Scientist: The target is the ribonuclease P protein component from Candidatus Wolfebacteria.

Target sequence: MLAKKFRLPIYKWQQEKKTTIARRSSFFIVKFRTNNLEFSRFGIIISAKVSKKAVARNKIKRTIFNFIRLKKLHLNSSRDILIIVLPLANQLTKKEIQEQLKQQLTVEI

Starting minibinder: MSPETEEKVIIAGGGVVLAVEDARIDGDSVMDRARDALADVREALKNDPHRREILRELIVELRGQLEPEVARRVLREVAKMI

Folding the sequences together gives this model.
Amino acid sequence: MLAKKFRLPIYKWQQEKKTTIARRSSFFIVKFRTNNLEFSRFGIIISAKVSKKAVARNKIKRTIFNFIRLKKLHLNSSRDILIIVLPLANQLTKKEIQEQLKQQLTVEI
Amino acid sequence: MSPETEEKVIIAGGGVVLAVEDARIDGDSVMDRARDALADVREALKNDPHRREILRELIVELRGQLEPEVARRVLREVAKMI
Repeated sequence: MLAKKFRLPIYKWQQEKKTTIARRSSFFIVKFRTNNLEFSRFGIIISAKVSKKAVARNKIKRTIFNFIRLKKLHLNSSRDILIIVLPLANQLTKKEIQEQLKQQLTVEI
Repeated sequence: MSPETEEKVIIAGGGVVLAVEDARIDGDSVMDRARDALADVREALKNDPHRREILRELIVELRGQLEPEVARRVLREVAKMI
């Protein structure tokens, strides 16, 4: 799992009024904001429509956080990143989730 | 429901769920923290022309993510916002 200091406190996301860049697909919305840290923080929100079972939604969350940790995506930039998992993502395998997020997280702007 | 409206529902629901979880970790009142999170939702939606649709969908979103006892109380608060 990704260490707590690299996890975005999502309650602060709604309170902060910063310029936000969004990259959207049918499966994920990825939102970016700058931060004043030496690393990136990630938050994950999963629609209840992805699955009615909390175990299944938590499994997706763990898959994404582990991908971030193993690829060191939290260490290569200084952004606060919110990942919103949309209902259609329930059709994706673990590998497809990782490939789609790689595209949305690592493409230079 | 538009993709923008769906996004607002998901973010609002995630915020409330996290407030409840944080309250349990901190040993604070779950309902006080949930009400604070809902106040943020109310402010964010005050001028949204789809406010009522978003709040109705928020009920569905939170029912699927909160424990039944907490859900019952939180959803009563959401219903008052409609």

Colleague: All structures and effects here are computed rather than measured, with each outcome reflecting how a model rates the interface it predicts.

Scientist: What does E7F do to the binder?

Colleague: It gives a predicted loss. E7, on helix 1, forms salt bridges with target R24 and K31 and rests against target I29 and I84. Phenylalanine cannot pair with those charges, which may explain the loss, though the variant has no reliable placement.

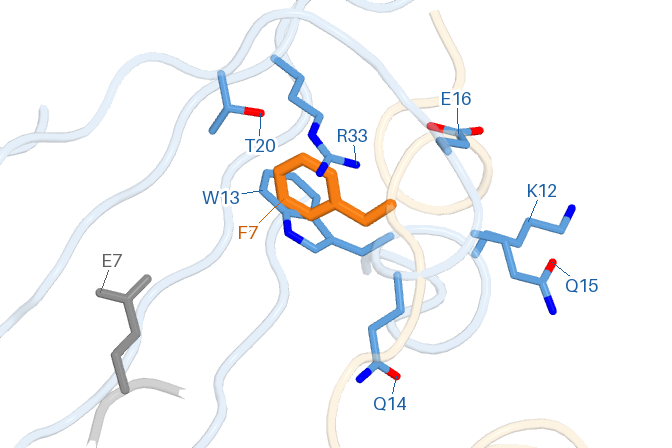
E7F laid onto the parent's pose, with the old side chain gray, the new one orange and target residues, including W13, Q14 and Q15, blue. In every panel, a dashed line is a polar contact in that particular model; the description keeps to bonds found in a majority of the models.

Scientist: And G64W, on helix 3?

Colleague: It is predicted to be harmless, with no gain, so the parent stays. G64 only grazes target K52 and R57, and the tryptophan variant's position is too uncertain to interpret.

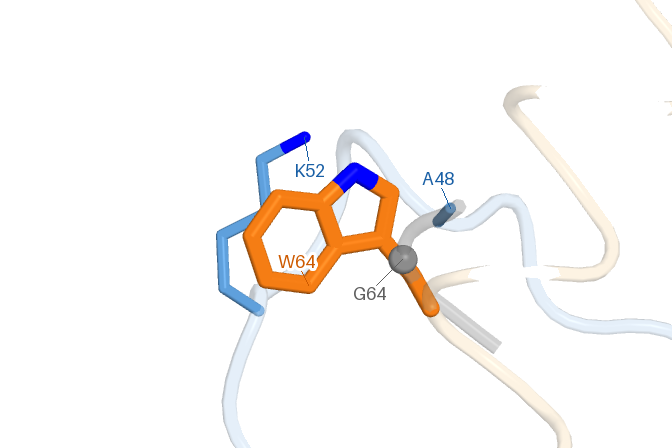
G64W with target A48 and K52.

Scientist: How does I11D fare?

Colleague: It underperforms in silico. Binder I11 lies against target Q14 and I84. The variant cannot be placed with confidence, but a short, charged side chain probably suits this partly nonpolar spot poorly.

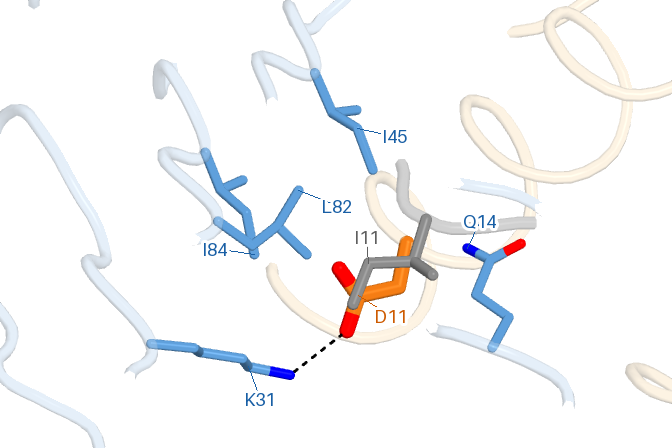
I11D with target Q14, K31, I45, L82 and I84.

Scientist: What about I25E, farther along helix 1?

Colleague: This round brings a large predicted gain, and the variant becomes the parent. Isoleucine has no consistent target contact, whereas glutamate lies against target K4 and forms a salt bridge with target R7. Binder E6, E21 and D26 also gain salt bridges to target K49, K61 and K4, respectively. Better charge matching across this basic surface is the likely reason.

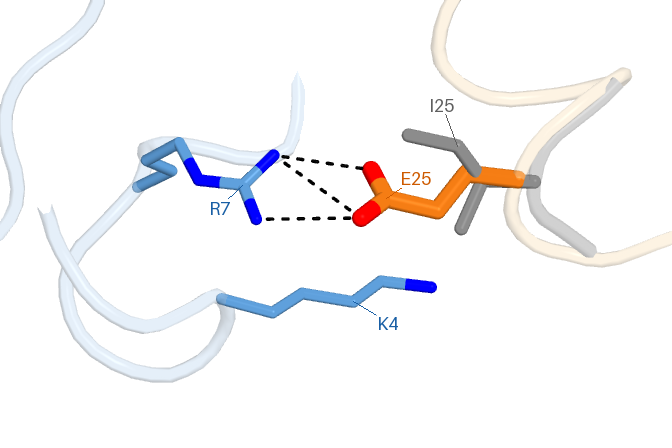
I25E with target K4 and R7, the old binder laid onto the new pose.

Scientist: What happens with E61T?

Colleague: It is predicted to be very harmful. E61, on helix 3, touches target A48 and hydrogen-bonds to its backbone. Threonine keeps the touch but loses the bond, perhaps for lack of reach. The hydrogen bond from binder G64's backbone to target R57 also disappears.

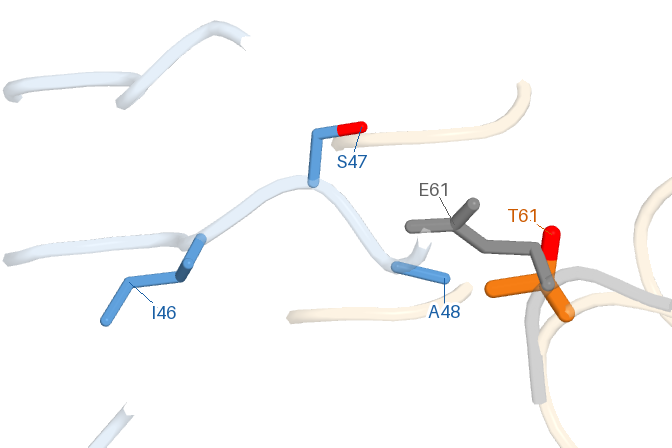
E61T with target I46, S47 and A48.

Scientist: And D26E?

Colleague: It underperforms the parent in silico. Either acid forms a salt bridge with target K4, so the contacts do not explain the difference.

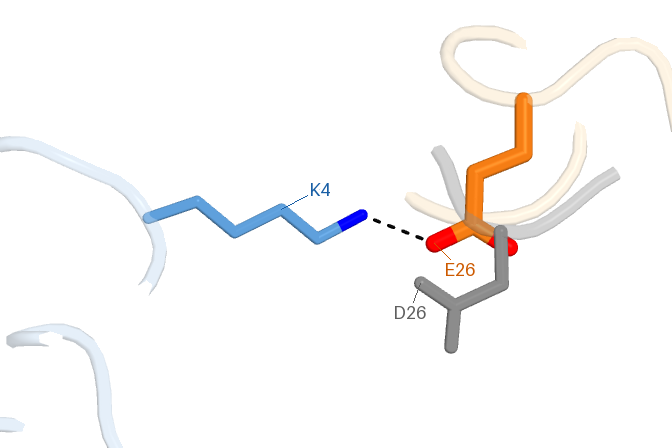
D26E with target K4.

Scientist: How does L18Q, in the middle of helix 1, compare?

Colleague: It outperforms the parent in silico and is carried forward. Leucine simply rests on target I10. Glutamine keeps that contact and hydrogen-bonds to the backbone of target L8 and I10, suggesting that this stretch favors a polar partner. The pose also shifts: binder E7 trades target I29 for I84, binder I11 meets target W13, and binder K8's backbone bonds to target Q14, which binder D40 no longer touches.

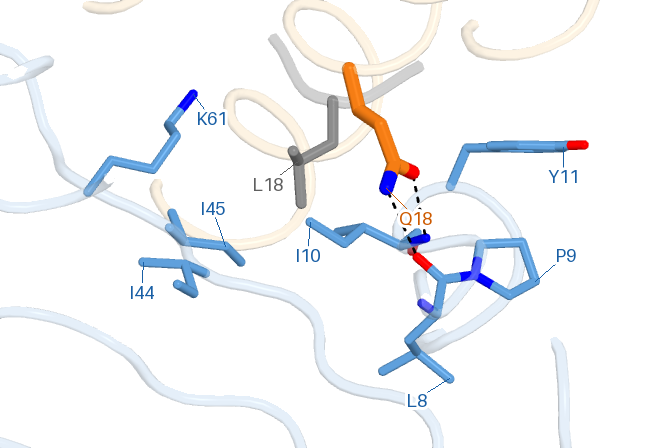
L18Q with target residues including L8, P9 and I10.

Scientist: What comes of K8T/Q18V?

Colleague: A large predicted loss. At binder position 8, threonine keeps the backbone hydrogen bond to target Q14 but loses lysine's packing against it. Valine at 18 gives up the bonds to the target backbone and only brushes target I10, I44 and K61. Those missing bonds are a plausible cause, but this round does not separate the edits.

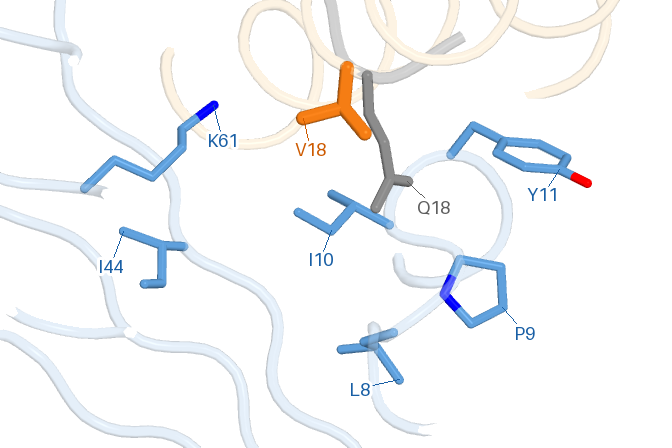
Q18V with target residues including L8, I10, I44 and K61.

Scientist: What about I10W on the binder?

Colleague: The prediction is about level, and the edit is not kept. Isoleucine touches target I45 and S47, while tryptophan hydrogen-bonds to S47 and reaches target I84 and L86. Binder E7 regains target I29, but both E7 and I11 lose target I84, so the changes may cancel.

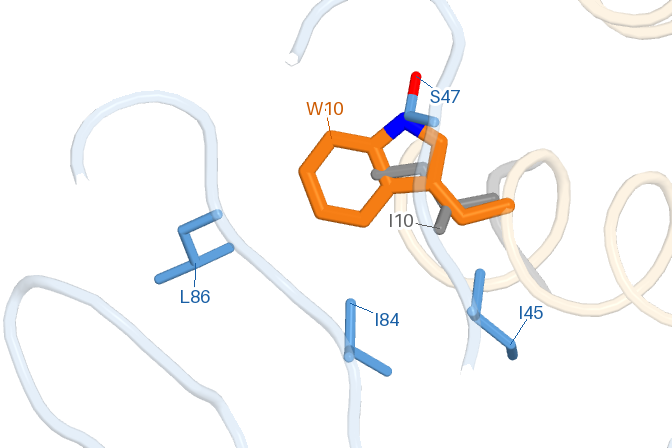
I10W with target I45, S47, I84 and L86.

Scientist: And G15L?

Colleague: It is predicted to be harmful. Glycine hardly reaches target I10 and Y11, whereas leucine presses against both and against target Q14. Binder E7 gains target I29, and binder E25 pairs with target K4. However, binder E6, E7 and K8 lose, respectively, the salt bridge to target K49, the packing on target I84 and the backbone bond to target Q14. The added bulk may unseat the start of helix 1.

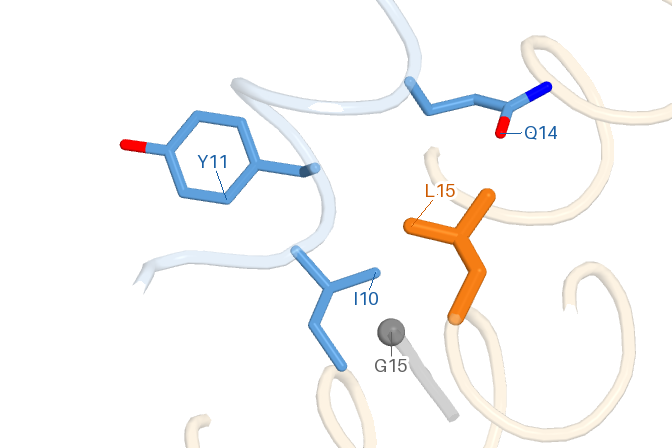
G15L with target I10, Y11 and Q14.

Scientist: What does K8N do?

Colleague: It is neutral in silico, so lysine stays. Asparagine preserves the backbone bond to target Q14 and replaces lysine's packing there with a side-chain hydrogen bond, while binder E7 loses target I84. It looks like an even exchange.

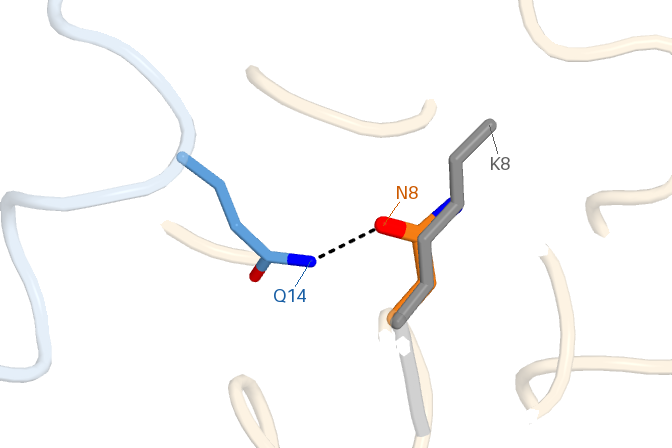
K8N with target Q14.

Scientist: How does I11Y fare?

Colleague: It underperforms by a wide margin in silico. In this parent, I11 nestles among target W13, Q14, I45, L82 and I84. Tyrosine adds a hydrogen bond to target K31 but loses I45 and I84. Binder E7 also parts from target R24 and I84, and binder K8 loses its backbone bond to target Q14. Together with I11D, this suggests a site suited to a medium-sized nonpolar side chain.

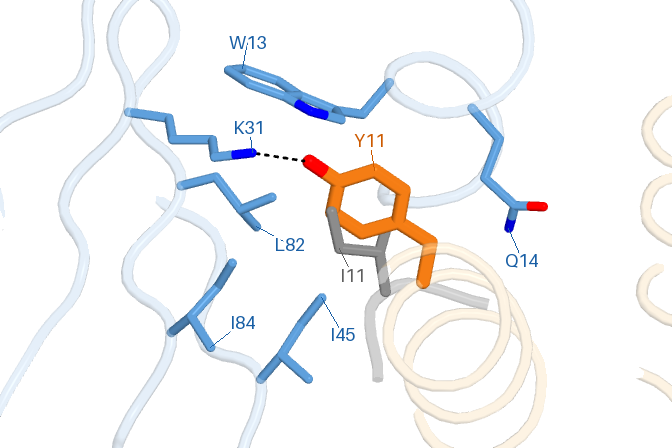
I11Y with target W13, Q14, K31, I45, L82 and I84.

Scientist: And D22V?

Colleague: There is no clear predicted gain or loss, and the parent stands. Aspartate forms a salt bridge with target R7, while valine merely skims target K4. That bridge may be dispensable because binder E25 also pairs with R7.

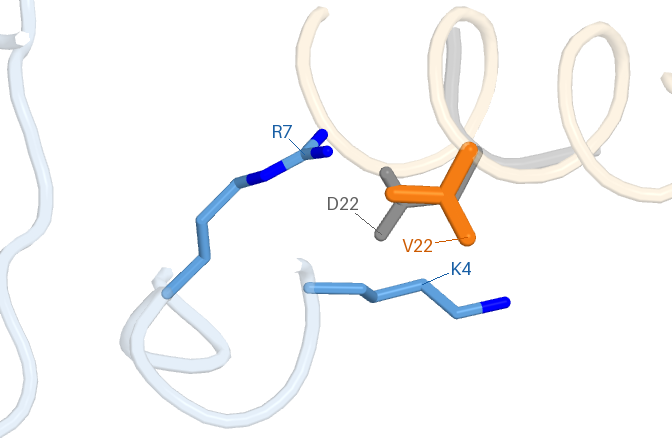
D22V with target K4 and R7.

Scientist: What about A44T, on helix 2?

Colleague: It is predicted to be harmless but is not adopted. Alanine and threonine both sit against target Q14, so the larger side chain seems to fit without adding much.

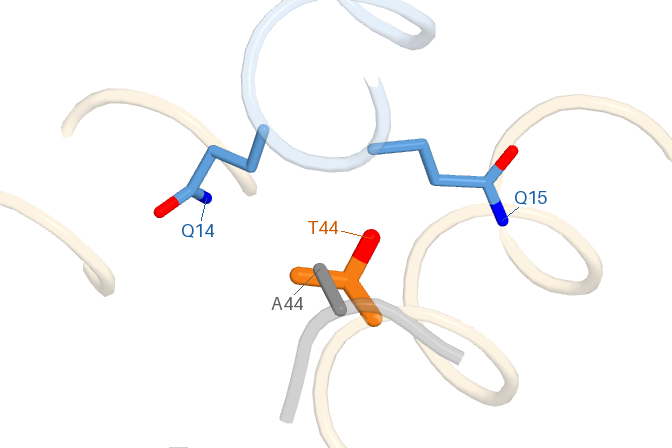
A44T with target Q14 and Q15.

Scientist: What happens with E21D/D40V?

Colleague: The pair is predicted to be helpful, and both edits enter the parent. At binder position 21, the shorter acid keeps the salt bridge with target K61. On helix 2, valine retains aspartate's contact with target Y11 and adds target Q15, which binder E43 stops touching. A nonpolar group may suit the tyrosine ring better, but neither edit is tested alone, so neither can take the credit.

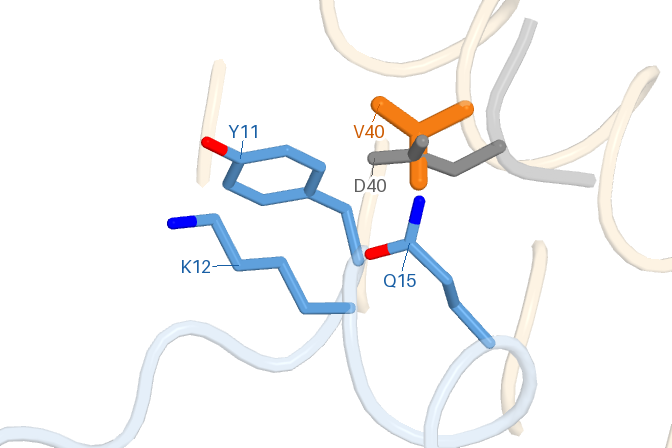
D40V with target Y11, K12 and Q15.

Scientist: And A39D?

Colleague: The prediction hardly moves, so alanine stays. Neither residue at this helix 2 position keeps a steady hold on the target, which probably explains the indifference.

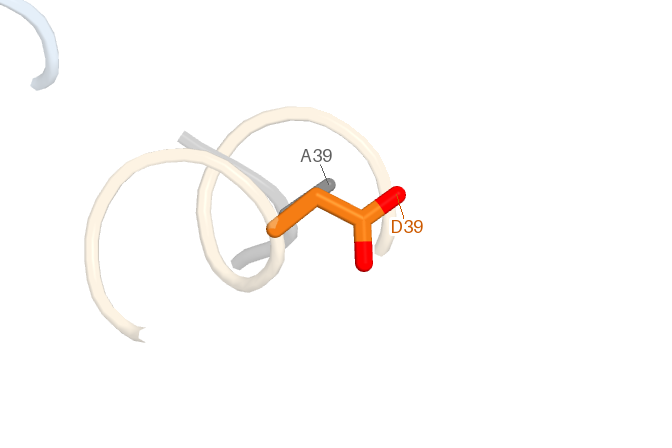
A39D, with no target residue close enough to be drawn.

Scientist: How does I10E on the binder compare?

Colleague: It roughly matches the parent in silico and is not kept. Both side chains rest on target S47. Binder E7 loses its packing against target K31, and binder Q65 loses hydrogen bonds to target R57 and the backbone of target I46. The contacts leave unclear why this carries no evident cost.

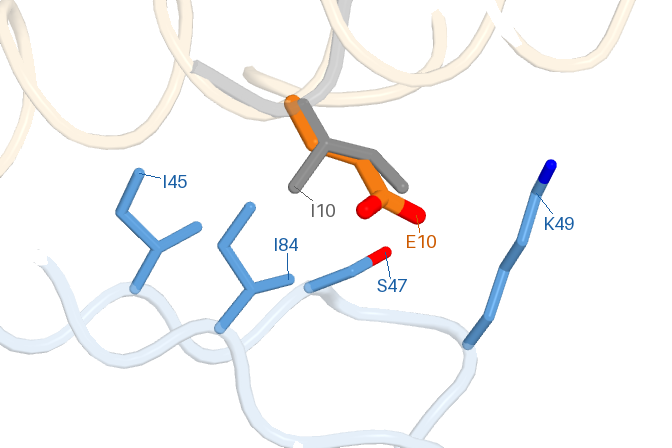
I10E with target I45, S47, K49 and I84.

Scientist: Which design is best overall?

Colleague: The one carrying L18Q/E21D/I25E/D40V. It far outperforms the start in silico, and its interface is predicted with confidence.

Its sequence: MSPETEEKVIIAGGGVVQAVDDAREDGDSVMDRARDALAVVREALKNDPHRREILRELIVELRGQLEPEVARRVLREVAKMI

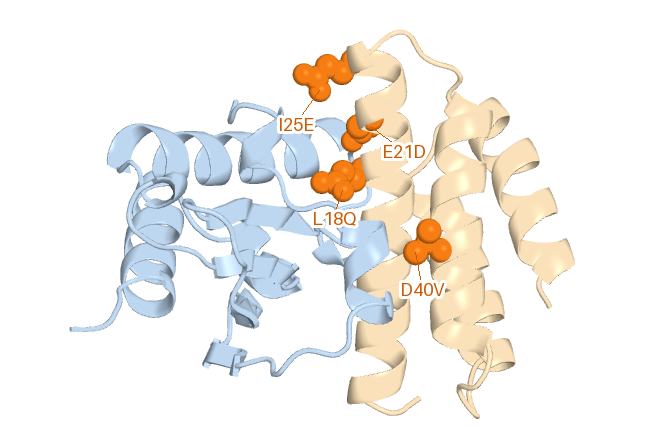
The whole final complex, with the target pale blue, the binder pale orange and side chains that differ from the start as orange spheres.

Scientist: So what does this target want from a binder?

Colleague: The predictions favor acids along helix 1 facing the target's basic residues, notably binder E7 against target R24 and K31, and binder E25 against target R7. Binder E6, D21 and D26 extend this pairing to target K49, K61 and K4. Between these charges, the binder does best with isoleucine at 11 for the nonpolar patch, glycine at 15, and glutamine at 18 to bond with the target backbone. On helix 3, glutamate at 61 reaches the backbone of target A48. On helix 2, valine at 40 meets target Y11 and Q15, though its support comes only alongside D21.

The predictions argue against aspartate or tyrosine at binder position 11, bulk at 15, phenylalanine at 7, threonine at 61, a longer acid at 26, and K8T/Q18V. Binder positions 10, 22, 39, 44 and 64 tolerate the edits tried, as does 8 with asparagine. Extra contact alone does not ensure a predicted gain, so weigh each new contact against those it displaces.